# Varying a nanobody against an Acinetobacter spore coat protein U/FanG domain

The surface covered by the starting nanobody was a patch of β-strands and adjoining loops, rich in small and polar side chains, on a spore coat protein U/FanG domain-containing protein from Acinetobacter. All structures and binding effects here were predicted, and none is an experimental finding.

Target sequence: MKLRIATLFGVVMLSVALSHADSIANTFNVSITVKESCDIRTLTATDIDFGTVTQAAQNAYNSGQLNVACTSGTSYAIALQSSRKMVNIADPTVQVPYTLFQDSNYSKVWGSDSGTGLSQIGTGETQMIKIWGKVDAQDTAVPAGQYLDTVTAIVTY

Starting nanobody: EVQLVESGGGLVQPGGSLRLSCAASGGTIYDTVNGWFRQAPGKEREFVAAIIASGGTTAYADSVKGRFTISADNSKNTAYLQMNSLKPEDTAVYYCAKDKNFKYADWGQGTLVTVSS

The predicted pose of the binder on its target:
């Protein structure tokens, strides 16, 4: 088993407006750090920006993207390692949990190890792989502010 | 111990079709990668197609895209390779394989496909 790790650090502002009656705005960030992958190409990733979310009004959804290139026919898995909580940049005791999913229907959780991550087969070309993120409305009952987490993507092959 | 048994090979004319089967026993195909490889006389074994049965993810070699379709029936613990529009260059022994720890470790004995006029 070979573990190839590519690290790409990127942060895009994830803004969540925490509002109940007075339209308070918040920012949530999820960033993805991609470890070096298979033999063919450097991985790249986009951040997941949930945008500005009104507090407790509705679930927040968005997606990010990984670009992965592995040799045709290669069995591989992508794990996403993180605390699964965005932390207030001004107060680390205040946190917003989020969930990452393998599918656009938000039904299969994307886990933190190769057994619970996304299983894939290399095509010899760059594969665009979406990461589907969700913040439950009930979890946005937090002070207004910017919330961030860094996610590390690990490809095992 | 997983055992893989291929079937469905044979002689077919160019333009014809065959369906190969790979029946697994001693382990499930559900959460594993199941692949087809082929080896023509005097050539190295090459990748043909693979599927992850639990999610339906597939991959194909460029030489077979649009002509071959891989599928799985989890209730029968069997993977299938539908081969359409067959060409003489598809003549080979076709092997089924199952991954273990990201390596194709379990292999069948092979089934011969001959495409000839």
């Amino acid at each position: 088993m070979k573990l190839r790790i590519a690290t790409l650090f990127g942060v895009v502002m994830l803004s969540v407006a925490l509002s109940h009656a007075d339209s308070i705005a918040n920012t949530f960030n999820v960033s993805i750090t991609v470890k070096e992958s298979c033999d063919i190409r450097t991985l790249t990733a986009t951040d997941i920006d949930f945008g500005t979310v009104t507090q407790a009004a509705q679930n927040a959804y968005n997606s990010g993207q990984l670009n992965v290139a592995c040799t045709s026919g290669t069995s591989y898995a992508i794990a996403l390692q993180s605390s699964r909580k965005m932390v207030n940049i001004a107060d680390p005791t205040v946190q917003v949990p989020y969930t990452l999913f393998q599918d656009s229907n938000y039904s299969k959780v994307w886990g933190s190890d190769s057994g619970t991550g996304l299983s894939q087969i290399g095509t010899g070309e760059t594969q665009m792989i979406k990461i589907w993120g969700k913040v439950d409305a009930q979890d946005t009952a937090v002070p207004a502010g910017q919330y961030l987490d860094t996610v590390t993507a690990i490809v095992t092959y | 111990e997983v055992q893989l048994v291929e079937s469905g090979g044979g002689l077919v004319q160019p333009g014809g079709s065959l369906r190969l089967s790979c029946a697994a026993s001693g382990g499930t195909i559900y959460d594993t990668v199941n692949g087809w490889f082929r080896q023509a006389p005097g050539k190295e074994r090459e990748f043909v197609a693979a599927i992850i049965a639990s999610g339906g993810t597939t991959a194909y070699a460029d030489s077979v895209k649009g002509r071959f379709t891989i599928s799985a029936d989890n209730s029968k613990n069997t993977a299938y390779l539908q081969m359409n529009s067959l060409k003489p260059e598809d003549t080979a022994v076709y092997y089924c394989a199952k991954d273990k720890n990201f390596k194709y470790a379990d292999w069948g004995q092979g089934t011969l496909v001959t495409v000839s006029s």

Numbering runs sequentially along each chain, without an antibody scheme. At the start, binder Val33 (CDR1) and Ala50, Ile52 and Ala59 (CDR2) gathered around target Ile121, while framework Phe47 lay against target Ser72 and Gly73. From CDR3, Asp99 hydrogen-bonded to target Ser75 and Tyr104 to the backbone of target Gly73. Binder Phe102 contacted target Met1, Ser75, Tyr76, Ala77, Ser114, Thr156 and Tyr157.

Every change was made in the binder, on the best design so far, which was initially this starting sequence.

## p.Ile52Leu + p.Phe102Tyr + p.Tyr104Arg

The predicted outcome for this variant was a large loss of affinity. Ile52 had rested against target Ser119, Gln120 and Ile121, and both CDR3 rings had also met the target. No reliable pose emerged, so the new contacts were unknown.

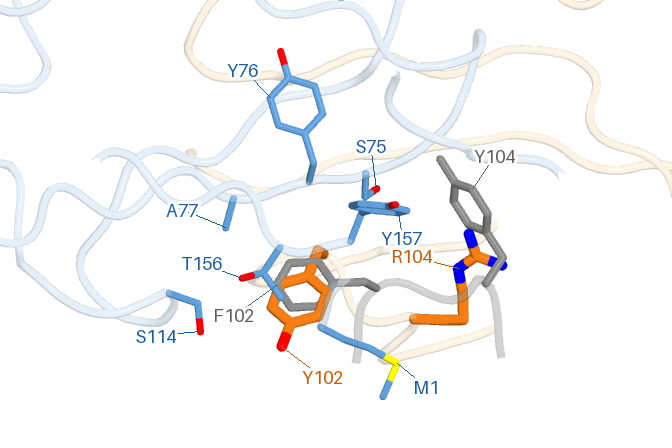
Close-up of p.Phe102Tyr + p.Tyr104Arg near target Ser75, Tyr76 and Tyr157, with old side chains gray, new ones orange and target residues blue. These views use one predicted model apiece and draw its polar contacts as dashes; only those that persist from model to model count as bonds in the text.

## p.Ile51Val + p.Phe102Gln + p.Tyr104Phe

Carrying these changes, the modelled complex appeared far less stable than the starting one. Ile51 in CDR2 had only grazed target Ile121. Phenylalanine lacks the hydroxyl of Tyr104, so losing the bond to target Gly73 may have mattered, but the uncertain pose could not confirm this.

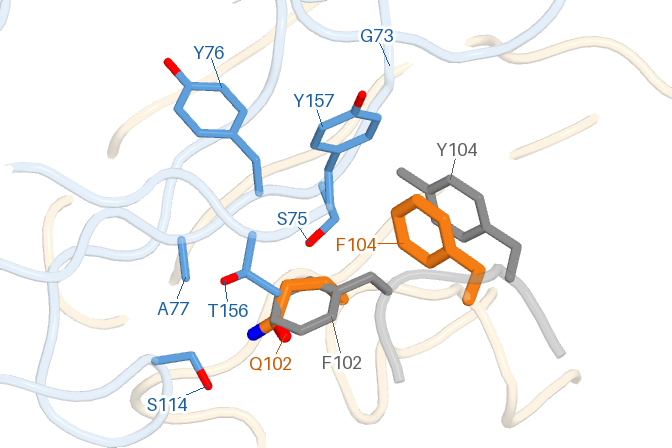
Close-up of p.Phe102Gln + p.Tyr104Phe near target Gly73, Ser75 and Tyr157.

## p.Ile51Phe + p.Thr57His + p.Phe102Ile

In silico, this variant was expected to lower affinity sharply. Two CDR2 residues at the fringe of target Ile121 gained rings, while position 102 lost one. The binder could not be placed with confidence, leaving the cause open.

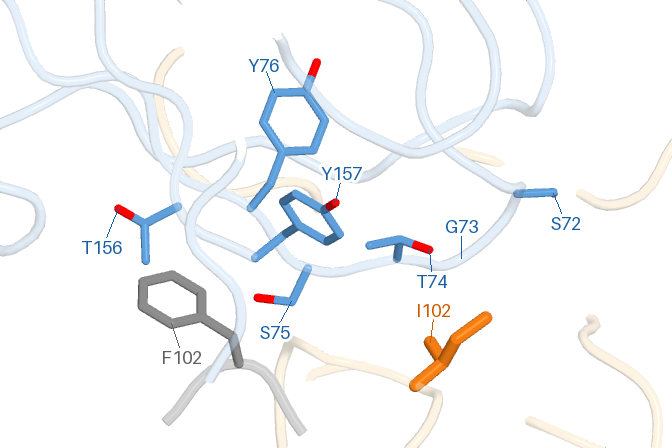
Close-up of p.Phe102Ile near target Ser75, Tyr76 and Tyr157, laid onto the earlier design's pose.

## p.Asp99Asn + p.Phe102Met

For this pair, the prediction was a steep drop in affinity. Both original residues had contacted target Ser75. Asparagine can still form hydrogen bonds and methionine remains hydrophobic, yet no dependable pose resulted.

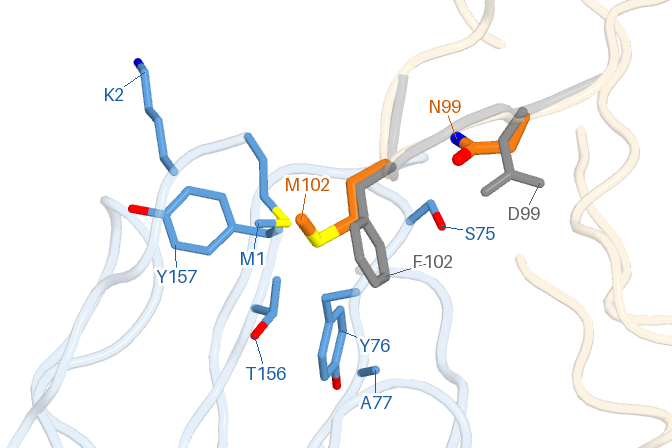
Close-up of p.Asp99Asn + p.Phe102Met near target Ser75, Tyr76 and Tyr157, laid onto the earlier design's pose.

## p.Phe102Met + p.Tyr104Glu

With both changes, the computed complex looked much less stable than the best design so far, and its pose was unresolved. Two aromatic CDR3 side chains became flexible ones. Glutamate, normally charged, would be a poor substitute for a hydroxyl donating to the backbone of target Gly73.

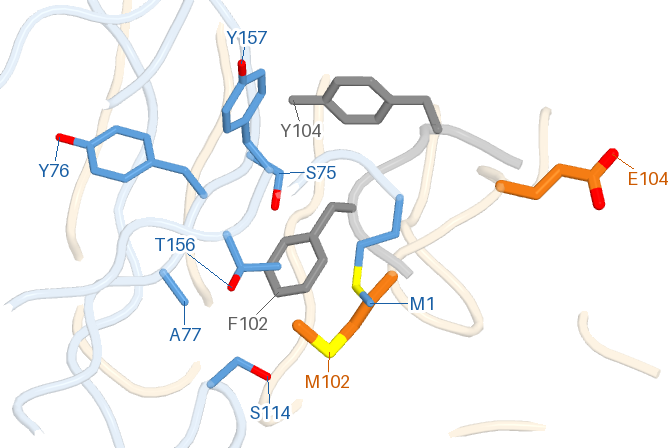
Close-up of p.Phe102Met + p.Tyr104Glu near target Ser75, Tyr76 and Tyr157, overlaid on the earlier design's pose.

## p.Asp99Phe + p.Phe102Arg

Modelling indicated that this variant should greatly weaken binding. Phenylalanine could not keep the hydrogen bond from position 99 to target Ser75, and arginine brought charge to a position with uncharged neighbors. Either could have contributed, though no trustworthy pose was available to check.

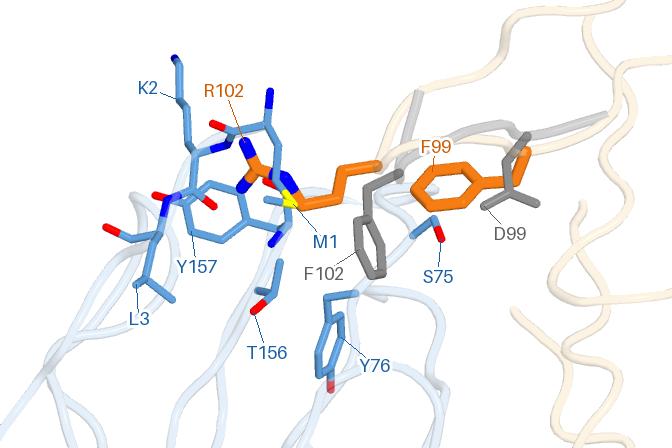
Close-up of p.Asp99Phe + p.Phe102Arg near target Ser75, Tyr76 and Tyr157, laid onto the earlier design's pose.

## p.Val33Leu + p.Thr57Lys + p.Phe102Ser

The predicted result was a major loss of affinity, with no settled pose. Val33 had touched both target Ser75 and Ile121, where leucine might have been too long. Lysine also added charge near target Gln120, and serine removed most of the bulk at 102.

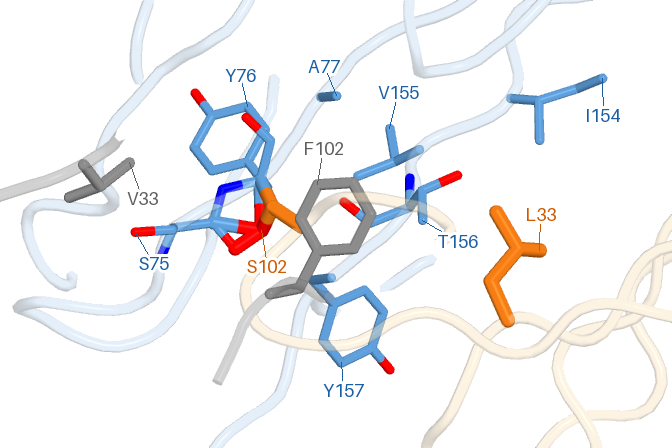
Close-up of p.Val33Leu + p.Phe102Ser near target Ser75, Tyr76 and Tyr157.

## p.Val33Leu + p.Ile52His + p.Phe102Ile

Carrying this trio, the predicted complex appeared far less stable than the best design so far. Two residues that met target Ile121 were reshaped at once, one becoming polar, along with position 102. Their new contacts could not be established.

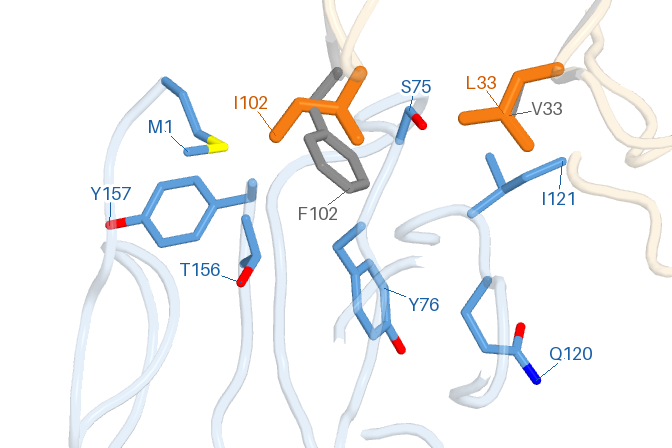
Close-up of p.Val33Leu + p.Phe102Ile near target Ser75, Ile121 and Tyr157, overlaid on the earlier design's pose.

## p.Phe102Gln

In silico, this single change was expected to raise affinity, and it became the best design so far. Gln102 kept the contacts with target Ser75, Tyr76, Ala77, Thr156 and Tyr157 but gave up Met1 and Ser114. A slim, neutral amide may suit this partly polar patch, although no new hydrogen bond explained the gain.

The ring was therefore dispensable. The earlier predicted loss with Gln102 pointed instead to p.Ile51Val, p.Tyr104Phe or the combination.

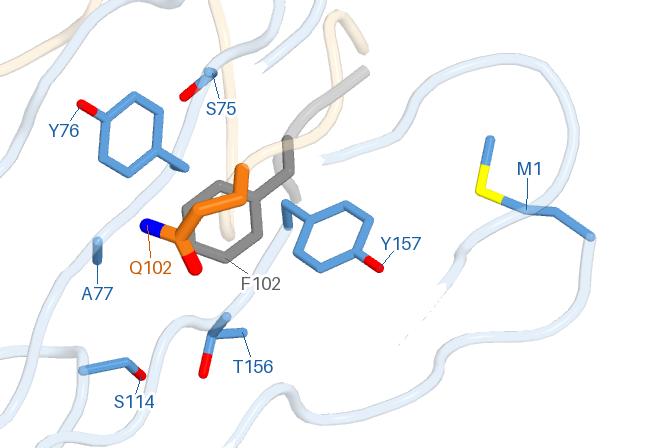
Close-up of p.Phe102Gln near target Ser75, Tyr76, Ala77, Thr156 and Tyr157.

## p.Asp99Phe + p.Gln102Tyr

The predicted outcome here was a large loss of affinity. Two rings replaced polar side chains that had contacted target Ser75, removing the hydrogen-bonding group at 99. Crowding was plausible, but the pose was too uncertain to show it.

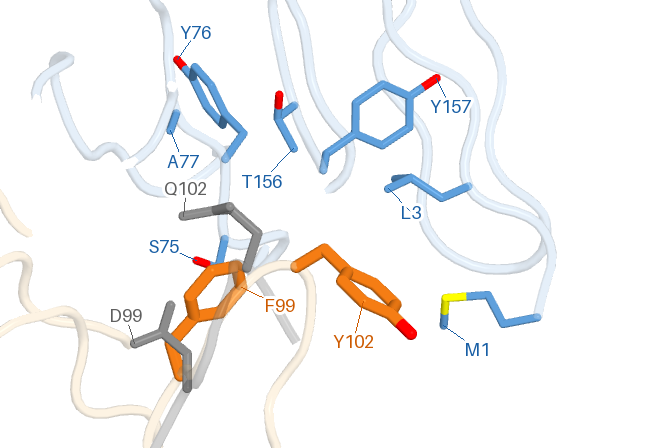
Close-up of p.Asp99Phe + p.Gln102Tyr near target Ser75, Tyr76 and Tyr157, laid onto the earlier design's pose.

## p.Val33Pro + p.Asp99Ser

With this pair, the modelled complex appeared more stable than the best design so far, and both changes were carried forward. Pro33 still lay against target Ser75 and Ile121, and Ser99 kept the hydrogen bond to Ser75 with a smaller, uncharged group. Elsewhere, binder Thr57 gained a hydrogen bond to target Gln120, the binder Tyr60 backbone gained one to target Ser72, and binder Tyr104 settled against Ser75. Compact side chains may have allowed closer seating, but neither change was tested alone.

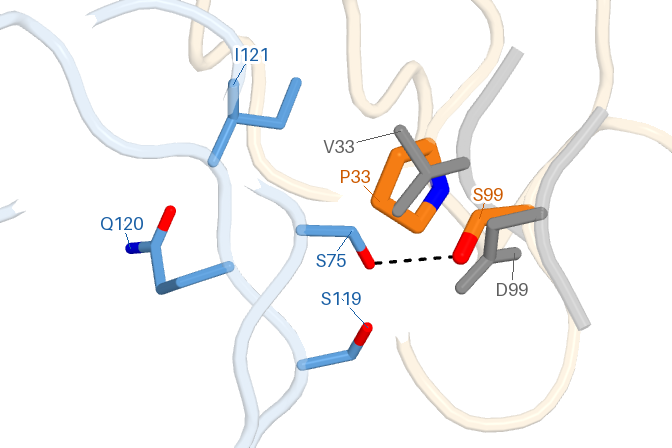
Close-up of p.Val33Pro + p.Asp99Ser near target Ser75, Ser119, Gln120 and Ile121.

## p.Ala59Val

This change was computed to leave affinity about the same and was set aside. Valine turned glancing contacts with target Ile121 and Thr123 into firm ones, while the hydrogen bonds from binder Thr57 and Tyr60 disappeared. The gains and losses may have cancelled.

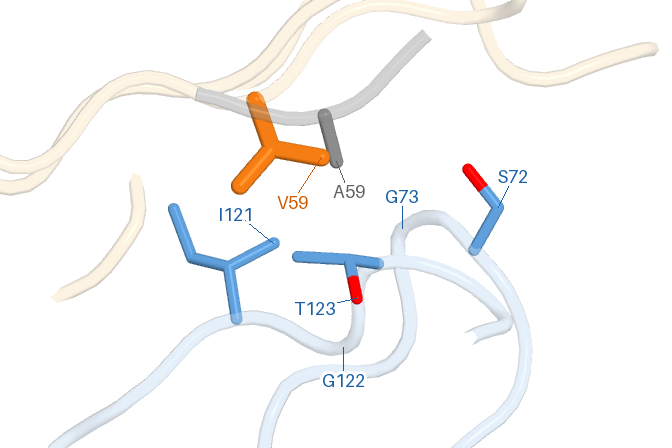
Close-up of p.Ala59Val near target Gly73, Ile121 and Thr123.

## p.Asp31Thr + p.Thr58Lys

For this variant, the prediction was essentially no change in affinity, and it was not kept. Before and after, position 31 in CDR1 only brushed target Ser119, and position 58 in CDR2 only brushed target Thr123. Such peripheral sites seemed to tolerate altered charge.

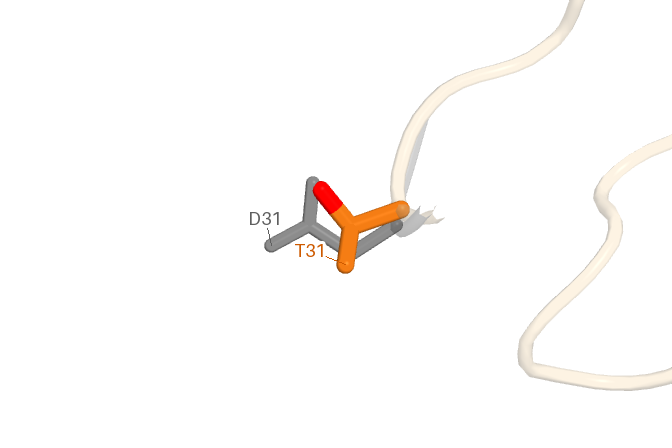
Close-up of p.Asp31Thr, with no target residue near enough to draw.

## p.Gly55Ser

Carrying this change, the predicted complex appeared about as stable as the best design so far, which stayed in place. Neither residue at this CDR2 position made lasting contact with the target. The hydrogen bonds from binder Thr57 and Tyr60 vanished again, suggesting that they contributed little.

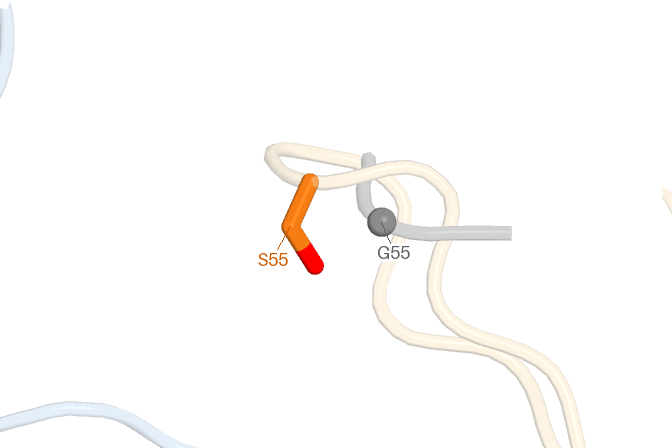
Close-up of p.Gly55Ser, with no target residue close enough to show.

## p.Gly55Ser + p.Thr57Val + p.Ala59Val

In silico, this combination was expected to raise affinity, and all three changes were carried forward. Val57 stayed against target Ile121 but lost threonine's hydrogen bond to Gln120. Val59 met target Ile121 and Thr123, and Ser55 remained clear of the target. Binder Lys103 gained a hydrogen bond to the backbone of target Tyr157, while the Tyr60 bond was lost.

A more hydrophobic rim around Ile121 may have helped. The changes at 55 and 59 had each been neutral alone, but p.Thr57Val was never isolated, so the gain belonged to the set.

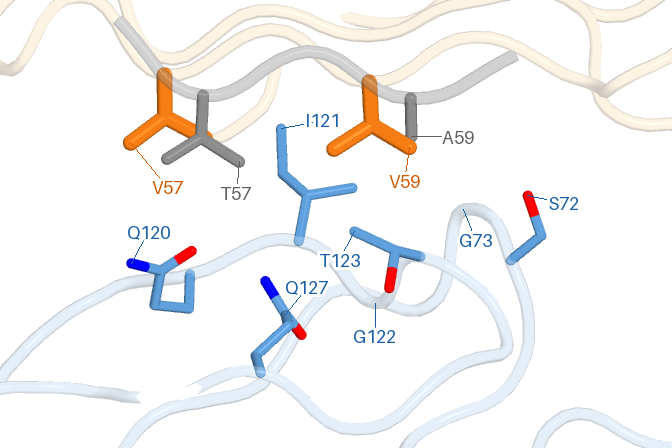
Close-up of p.Thr57Val + p.Ala59Val near target Gln120, Ile121 and Thr123.

## p.Asp31Glu

The predicted outcome was no real change in affinity, and the change was not retained. Asp31 had skimmed target Ser119, whereas the longer glutamate formed a salt bridge with target Lys108. Ion pairs at an interface edge often yield little because water competes for both charges, which may have applied here.

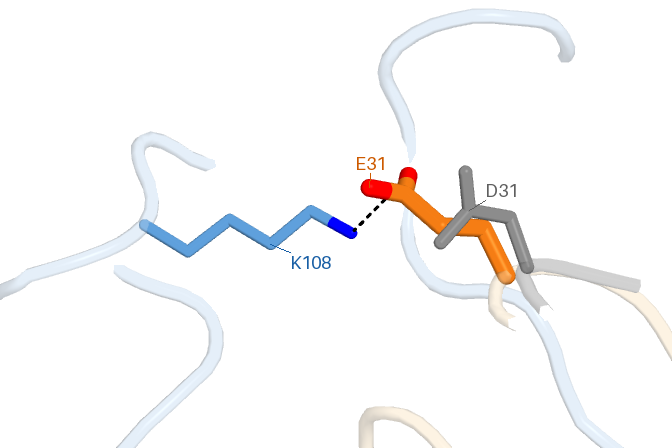
Close-up of p.Asp31Glu with target Lys108.

## p.Ile52Gln + p.Val57Ser + p.Tyr104Ser

With these changes, the modelled complex appeared far less stable than the best design so far. Two hydrophobic neighbors of target Ile121 became polar, and position 104 lost the ring that had reached target Gly73 and Ser75. Both sides of the interface probably suffered, though no credible pose remained to inspect.

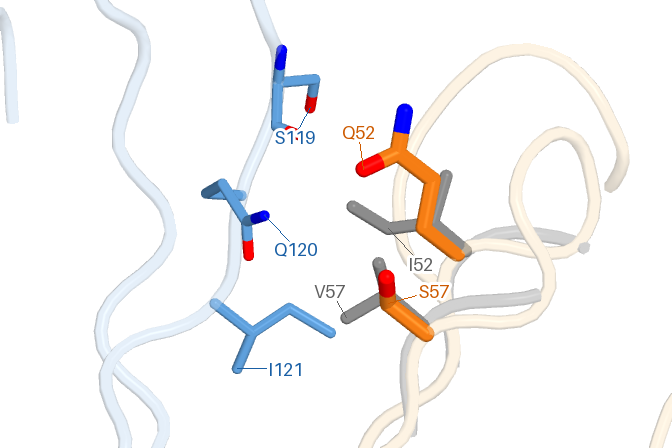
Close-up of p.Ile52Gln + p.Val57Ser near target Ser119, Gln120 and Ile121, laid onto the earlier design's pose.

## The resulting design and the target's preferences

The best design overall carried p.Val33Pro + p.Gly55Ser + p.Thr57Val + p.Ala59Val + p.Asp99Ser + p.Phe102Gln. It was predicted to bind far better than the start, with a confidently modelled interface.

Final nanobody: EVQLVESGGGLVQPGGSLRLSCAASGGTIYDTPNGWFRQAPGKEREFVAAIIASSGVTVYADSVKGRFTISADNSKNTAYLQMNSLKPEDTAVYYCAKSKNQKYADWGQGTLVTVSS

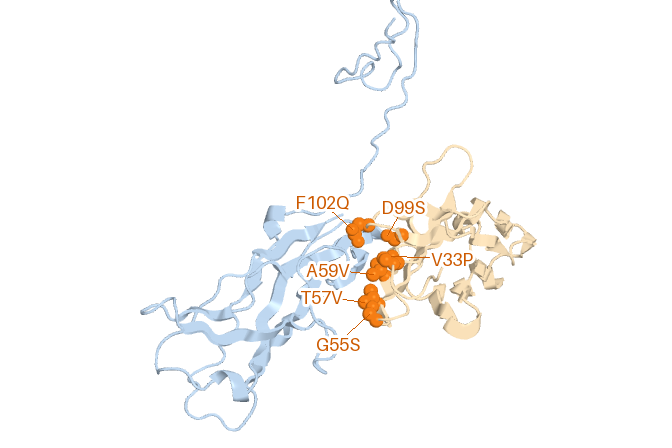
The whole final complex, with the target pale blue, the binder pale orange and side chains that differ from the start as orange spheres.

The predictions favored compact, nonpolar side chains around target Ile121, supplied by binder Pro33, Ala50, Ile52, Val57 and Val59, with Phe47 covering target Ser72 and Gly73. Around target Ser75 they favored neutral polar groups: a small hydrogen-bonding Ser99, and Gln102 extending toward target Thr156 and Tyr157. Binder Lys103 and Tyr104 added hydrogen bonds to the target backbone at Tyr157 and Gly73, respectively. The changes tried at 31, 55 and 58 offered little by themselves.

The predictions disfavored every variant that replaced Ile52 or Tyr104, or that placed leucine at 33 or phenylalanine at 99. Those changes always came with others, so they are provisional things to avoid, particularly when several contact residues are altered at once.